# An antibody Fv against a DUF2262 protein

We begin with an antibody Fv modelled on a DUF2262 domain-containing protein from Bacillota, with both antibody chains reaching the target. Every structure and binding change here is computed, not measured in the lab.

The target sequence: MNFDESLQQYTYEHEGVTFVWDEEPDCDFIDKVELLSKNYQENLNRIINFMLADLKEMYGEVSEEDVKNKLGKPIIDYNQGIVSYCEQTFDDWHLFEFEFLDDQFETLKCFSVNG

The starting design: VH: EVQLVESGGGLVQPGGSLRLSCAASGFTLSIFATNWVRQAPGKGLEWVGEIGPEAYKGTTHYAESVKGRFTISRDDSKNSLYLQMNSLKTEDTAVYYCARLRQASLFERRRGENESPWGQGTTVTVSS VL: DIVMTQTPLSLSVTPGQPASISCKSSQSLVTKSGNKFLNWVLQKPGQSPQRLIYEVSNRDSGVPDRFSGSGSGTDFTLKISRVEAEDVGVYYCMQYLDPPTFGQGTKLEIK

The predicted pose of the binder on its target:
Amino acid sequence: MNFDESLQQYTYEHEGVTFVWDEEPDCDFIDKVELLSKNYQENLNRIINFMLADLKEMYGEVSEEDVKNKLGKPIIDYNQGIVSYCEQTFDDWHLFEFEFLDDQFETLKCFSVNG
Amino acid sequence: EVQLVESGGGLVQPGGSLRLSCAASGFTLSIFATNWVRQAPGKGLEWVGEIGPEAYKGTTHYAESVKGRFTISRDDSKNSLYLQMNSLKTEDTAVYYCARLRQASLFERRRGENESPWGQGTTVTVSS
Amino acid sequence: DIVMTQTPLSLSVTPGQPASISCKSSQSLVTKSGNKFLNWVLQKPGQSPQRLIYEVSNRDSGVPDRFSGSGSGTDFTLKISRVEAEDVGVYYCMQYLDPPTFGQGTKLEIK
């Protein structure tokens, strides 16, 4: 568990997913991290399809495979229910984010392009 | 209070160099993309360049009119942004502003951050 | 680069009367999910620019409710329902979908 001075957040990486907290997490955070990492990977196709229409509108011809290859490492704040992609390679300008309402990523909303 | 303050403007001859500074207070500069915008006398606003947040490794972008001559950098220990201007031309004469132009992320807005600060500007005059 | 075109470039308005400024972009600034990349910026005489409206229609803090923004796709409008003396200045639309670009500015004066 490391505090990242540039982000002003605690960070923890697990299996290609970065987790962040504004305050040091509870001592049992590993269970949540393992659950969400697994569920993210298992539901990646749903997550990609949630974003796909906007990405096609912004960047033209975009396949599901393009999104998978260009989305980059996710950053998850499960206390806020946000997934962020600051390493996306569609462009150099934008941060992609969405909200999730459950640990299975079944209900997604507010796909946002920010930056 | 969120603020940006520019400094370093002055009179310089064509072909000369000048370094502008922008000091940030009330927020951490490296979290946000920050821009240089200029305004020639009697003219509108012209985007000059941008340095991205540290999450994007501070990637820089420039308007074609300044590419190769201007360099943007950031010093996190001083919470400051710089514009190094080389090979200056008379058409670079302007007031230079540093500003946050892009919308804050969902993440920052949930923390109550939705500011779009502009500095007061610093004047660069390029003339013989 | 995305071209931003404002009309009119100059307005002279009697106090208490409405004003309307149009901004047209060379490509859409609003996505199907509602992501919006259009702001309005005001530069009052002798001052630095300040954001007035963000994401097409949201007023910044301290901006009076007589200011409203609207639009979709490539066509956007800033309206002032009743112009007051302190509203004088130059109004710019700007986009940030790509490298930021500004409209030419619309100078608002009191008649």

Numbering is sequential along each chain, and I label antibody residues heavy or light. Heavy CDR2 sits by target Cys86, His94 and Leu95, and heavy CDR3 crosses the strand carrying target Glu97 and Glu99. Light CDR1 meets the target helix at Asp54, Glu57 and Met58, while both chains gather around target Trp93. We compare each mutant with the parent, the best design so far.

## Heavy CDR3 and its neighbouring loops

We first change heavy Arg102 to Leu and light Thr31 to Arg. The original arginine rests against target Trp93 and Gly115, and the threonine hydrogen-bonds to target Asp54 and touches Met58. In terms of predicted binding, this is a large step backward. The mutant cannot be placed reliably on the target, so there are no contacts to explain the loss. We keep the parent.

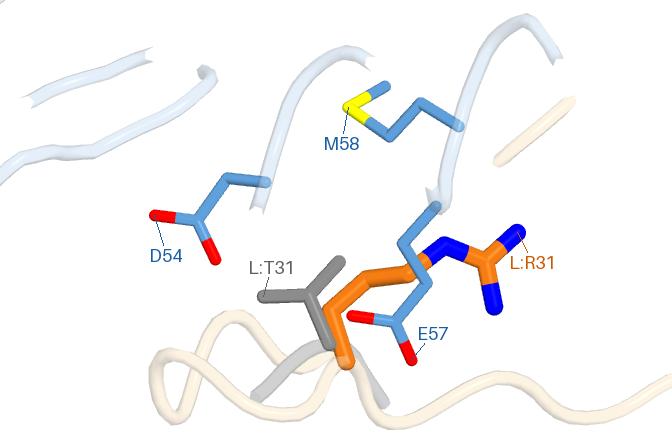
Light Thr31 to Arg, with the old side chain in gray, the new one in orange, and target Asp54, Glu57 and Met58 in blue. Each close-up shows one of several predicted models, with close polar atoms joined by dashes; the text counts only contacts that most of the models share.

Next come heavy Leu106 to Asp and light Asn35 to Lys. The leucine lies against target Glu97 and Ser112, while the asparagine bonds to target Asp54 and the backbone of Phe111 and Val113. With these mutations, predicted affinity falls. The aspartate bonds to target Ser112 but brings its negative charge close to Glu97, and the lysine trades the asparagine's bonds for a bond to target Asn114. Either could be responsible.

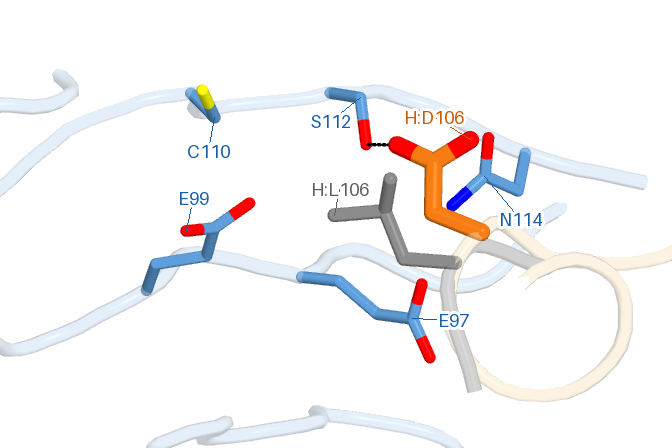
Heavy Leu106 to Asp, with target Glu97, Glu99 and Ser112.

Now take heavy Leu106 to Lys, at that same spot, together with heavy Glu54 to Gln, where the glutamate touches target Ser6. The prediction is unchanged binding, so the parent stays. The glutamine keeps its contact, and the lysine bonds to target Ser112 and the backbone of Cys110. A long, positive side chain seems tolerable beside this acidic strand.

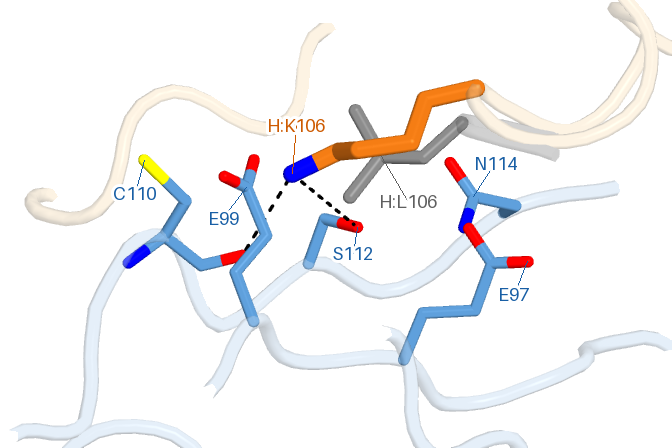
Heavy Leu106 to Lys, with target Glu97, Cys110 and Ser112.

## Heavy CDR2 and the surface around target Cys86

Consider heavy Tyr56 to Met on its own. The tyrosine lies against target Cys86, His94 and Leu95, and bonds to the Leu95 backbone. This mutant is expected to bind more tightly, and it becomes the parent. Methionine gives up the hydrogen bond but keeps target Cys86 and His94, while heavy Ser105 reaches target Leu95 and the heavy Phe107 backbone bonds to target Glu97. A slimmer, flexible side chain may let heavy CDR3 settle closer.

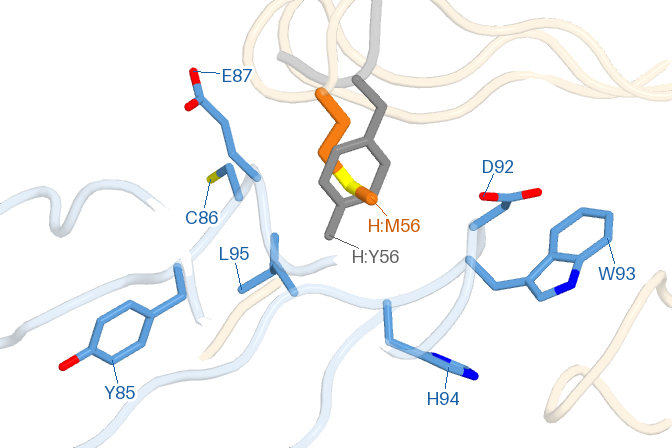
Heavy Tyr56 to Met, with target Cys86, His94 and Leu95.

We then change heavy Met56 to Leu, along with heavy Glu50 to Val, whose glutamate rests on target Trp93. The modelled interaction loses a great deal of strength. Valine still touches Trp93, while leucine keeps target Cys86 but shifts from His94 to Trp93. Branched side chains may fit poorly here, though we cannot divide the blame.

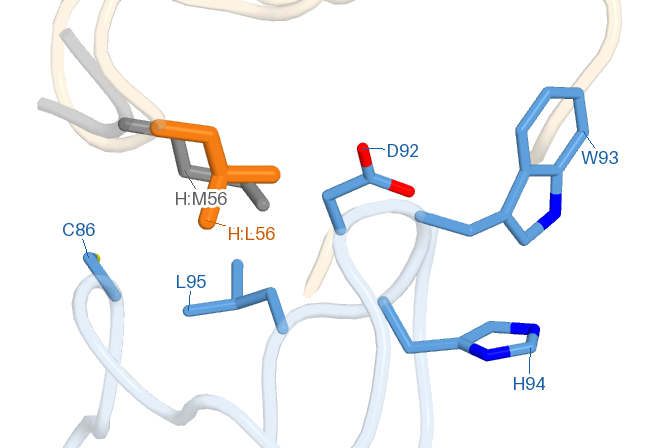
Heavy Met56 to Leu, with target Cys86, Trp93 and His94.

What about heavy Met56 to Asn with heavy Phe107 to Ser? The phenylalanine covers target Gln9, Asp77, Gln80 and Ile82. For predicted binding, the pair is neither a gain nor a loss, and we keep the parent. The asparagine only grazes target Cys86 and Asp92, but the serine adds a side-chain bond to target Glu97. One change may offset the other.

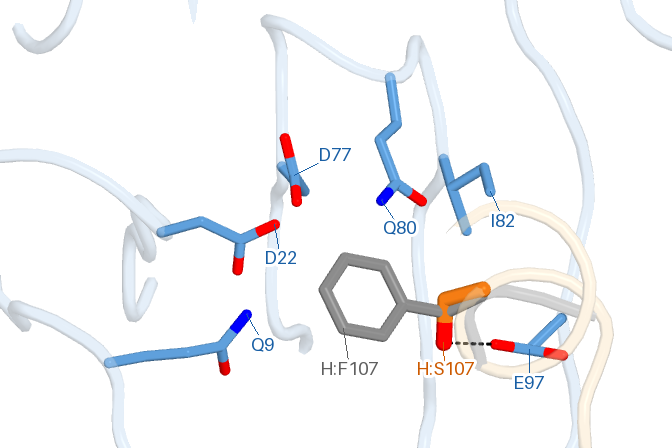
Heavy Phe107 to Ser, with target Gln9, Ile82 and Glu97.

## The target's acidic strands and helix

Our next mutant combines heavy Phe107 to Arg with light Lys32 to Ser. The ring covers the patch we just saw, and the lysine leans on target Glu57, bonding to it through the backbone. Predicted affinity rises, and both mutations enter the parent. The arginine touches target Gln9, the serine adds a side-chain bond to target Glu57, and light Thr31 regains a bond to target Asp54. The small serine may seat its loop better, and arginine may suit a largely polar patch, but neither is tested alone.

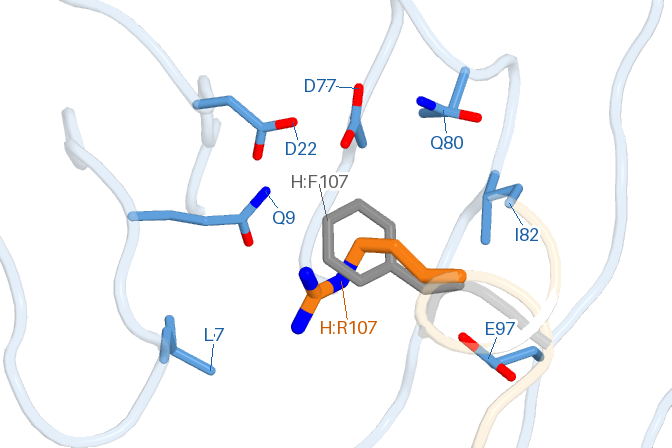
Heavy Phe107 to Arg, with target Gln9, Asp77 and Glu97.

At those same contacts with target Gln9 and Glu57, we try heavy Arg107 to Lys and light Ser32 to Phe. This mutant is expected to bind about as well as the parent, which stays. Lysine hydrogen-bonds to target Gln9, and phenylalanine reaches target Ala53. Both positions keep their backbone bonds to the target, which may explain their tolerance.

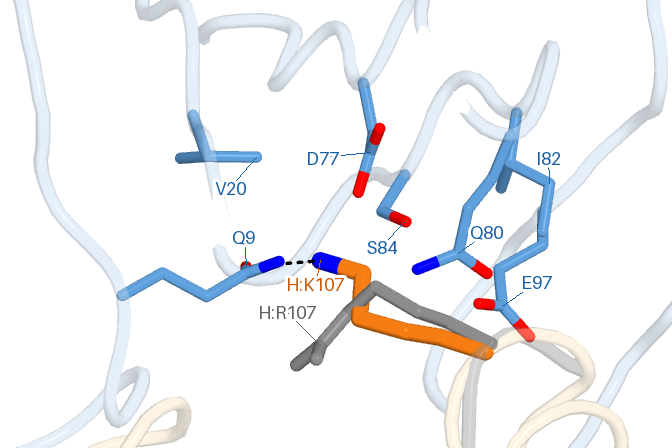
Heavy Arg107 to Lys, with target Gln9, Asp77 and Glu97.

Now we change heavy Ala55 to Ile and light Ser33 to Tyr. The alanine touches target Cys86, and the serine bonds to target Asp54. The modelled interaction keeps about the parent's strength, and neither mutation is retained. Isoleucine extends to target Leu7 and Ile75, while tyrosine lies across target Asp54, Phe111 and Val113. Added surface contact perhaps balances the lost hydrogen bonds.

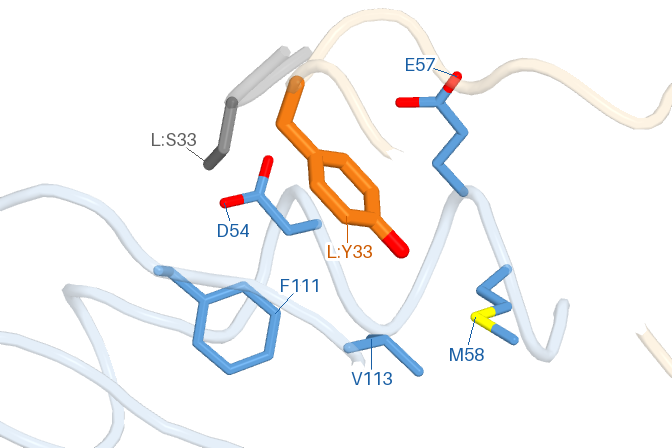
Light Ser33 to Tyr, with target Asp54, Phe111 and Val113.

Further along the loop come light Asn35 to Thr and light Phe37 to Leu. The asparagine links target Asp54 with the backbone of Phe111 and Val113, and the phenylalanine touches Val113. In terms of predicted binding, we stay level, so the parent stands. Threonine keeps the bond to target Val113, and leucine meets target His94. A small polar residue apparently does enough of the asparagine's job.

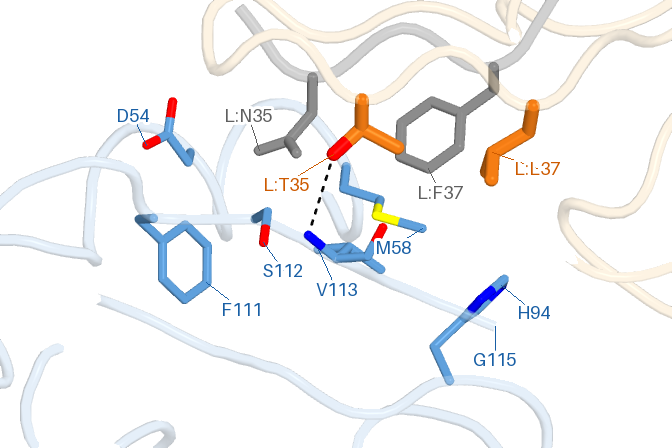
Light Asn35 to Thr and light Phe37 to Leu, with target Asp54, His94 and Val113.

## The target's Trp93 loop and its surroundings

Here we change heavy Pro53 to Met and light Asp98 to Tyr. Neither original residue has a consistent contact with the target. The prediction is improved binding, and this mutant becomes the parent. Methionine reaches target Leu95, while tyrosine lies against target Trp93 and His94 and bonds to the backbone of Met58. Both plausibly help by covering nonpolar surface from previously idle positions.

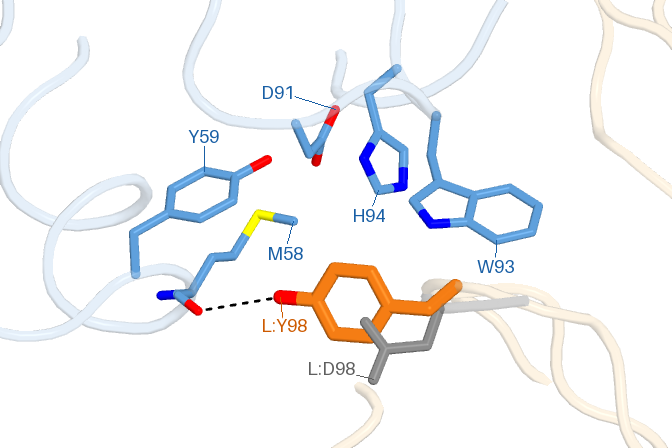
Light Asp98 to Tyr, with target Met58, Trp93 and His94.

Next is heavy Thr59 to Ile, where the threonine touches target Asp92. This mutant is expected to bind about as well as the parent, which we keep. Isoleucine makes the same contact, suggesting that the hydroxyl matters little.

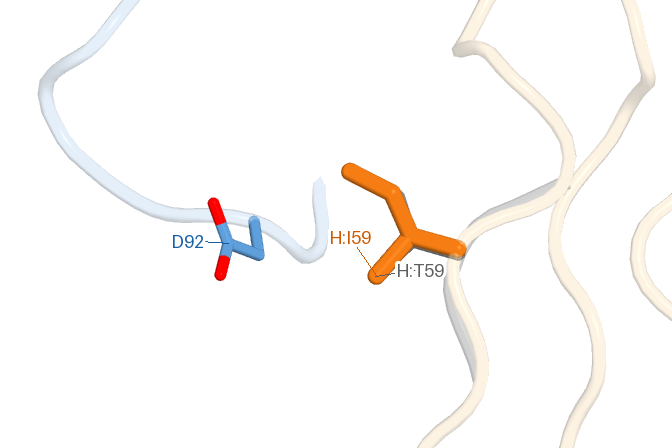
Heavy Thr59 to Ile, with target Asp92.

Now we pair heavy Leu106 to Arg with light Tyr98 to Met. The leucine spans target Ile82, Glu97, Phe98, Glu99 and Ser112, and the tyrosine links target Met58 with Trp93 and His94. The modelled interaction loses strength. Arginine forms a salt bridge with target Glu99 but leaves Phe98 and Ser112, and methionine finds no lasting contact. The salt bridge probably cannot repay those combined losses.

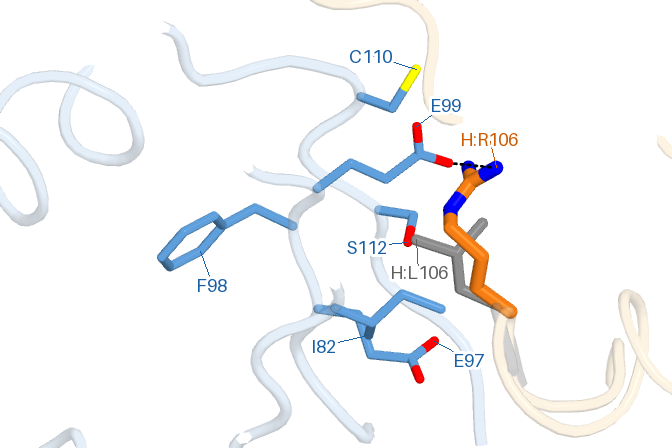
Heavy Leu106 to Arg, with target Ile82, Glu97, Phe98 and Glu99.

We return to light Phe37 to Leu, this time with light Asn35 to Tyr. The phenylalanine now touches target Val113 and Asn114, and the asparagine holds its usual hydrogen bonds. For predicted binding, this is a step backward. Tyrosine rests on target Met58 and Val113 without those bonds, and leucine only brushes Val113. Since the leucine is tolerated alongside threonine, the bulky tyrosine is the likelier cause, although the parents differ.

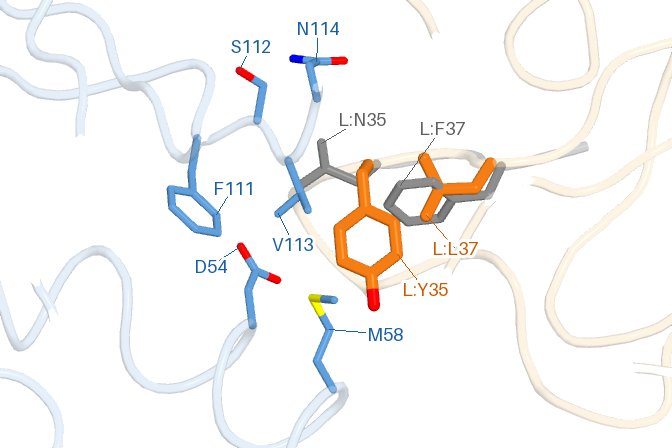
Light Asn35 to Tyr and light Phe37 to Leu, with target Asp54, Met58 and Val113.

In light CDR3, we change Tyr96 to Thr and Pro99 to Gly. The tyrosine skims target His94 and Asn114, and the proline rests on target Trp93. Predicted affinity holds steady, and the parent stays. Threonine bonds to the backbone of target Gly115, while glycine nearly loses Trp93 and light Tyr98 loses its bond to target Met58. Gains and losses may cancel.

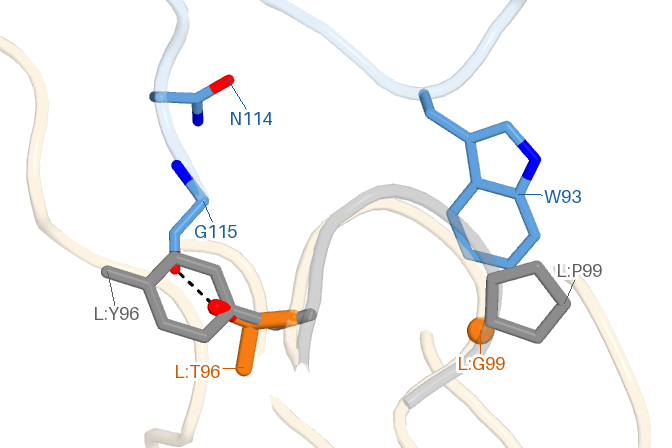
Light Tyr96 to Thr and light Pro99 to Gly, with target Trp93, Asn114 and Gly115.

## The whole interface

The best design carries heavy Pro53 to Met, Tyr56 to Met and Phe107 to Arg, with light Lys32 to Ser and Asp98 to Tyr. It is predicted to bind far better than the start, and its interface is modelled with confidence.

Its sequence: VH: EVQLVESGGGLVQPGGSLRLSCAASGFTLSIFATNWVRQAPGKGLEWVGEIGMEAMKGTTHYAESVKGRFTISRDDSKNSLYLQMNSLKTEDTAVYYCARLRQASLRERRRGENESPWGQGTTVTVSS VL: DIVMTQTPLSLSVTPGQPASISCKSSQSLVTSSGNKFLNWVLQKPGQSPQRLIYEVSNRDSGVPDRFSGSGSGTDFTLKISRVEAEDVGVYYCMQYLYPPTFGQGTKLEIK

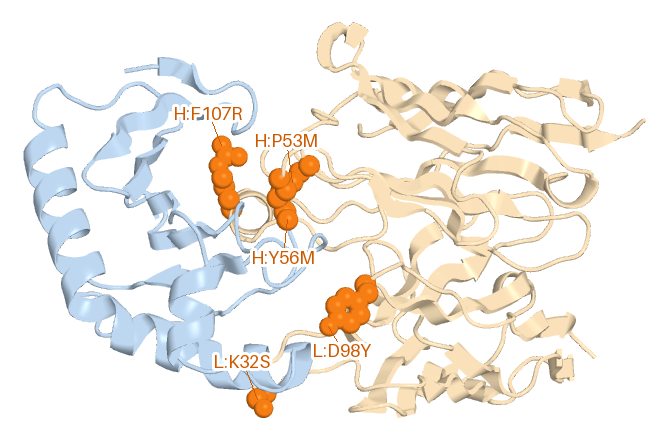
The final complex, with the target in pale blue, the antibody in pale orange, and side chains that differ from the start as orange spheres.

So what does this target want? Around target Trp93, His94 and Leu95, the predictions favor flexible nonpolar side chains at heavy 53 and 56, and an aromatic ring that can also hydrogen-bond at light 98. Only methionine at heavy 56 shows its benefit in isolation.

Along the target's acidic strand, they favor leucine at heavy 106, with lysine tolerated, and arginine or lysine at heavy 107. Heavy Arg110 and Arg111, never varied, supply salt bridges to target Glu99 and Asp22. Near target Asp54 and Glu57, they favor small hydrogen-bonding residues at light 31, 32, 33 and 35, although light 32 and 33 can accept rings.

The cautions all come from paired mutations. The predictions argue against a negative charge at heavy 106, a long or bulky residue at light 35, and giving up light Tyr98 for a salt bridge elsewhere. They weigh most heavily against valine at heavy 50 with leucine at heavy 56, and against leucine at heavy 102 with arginine at light 31.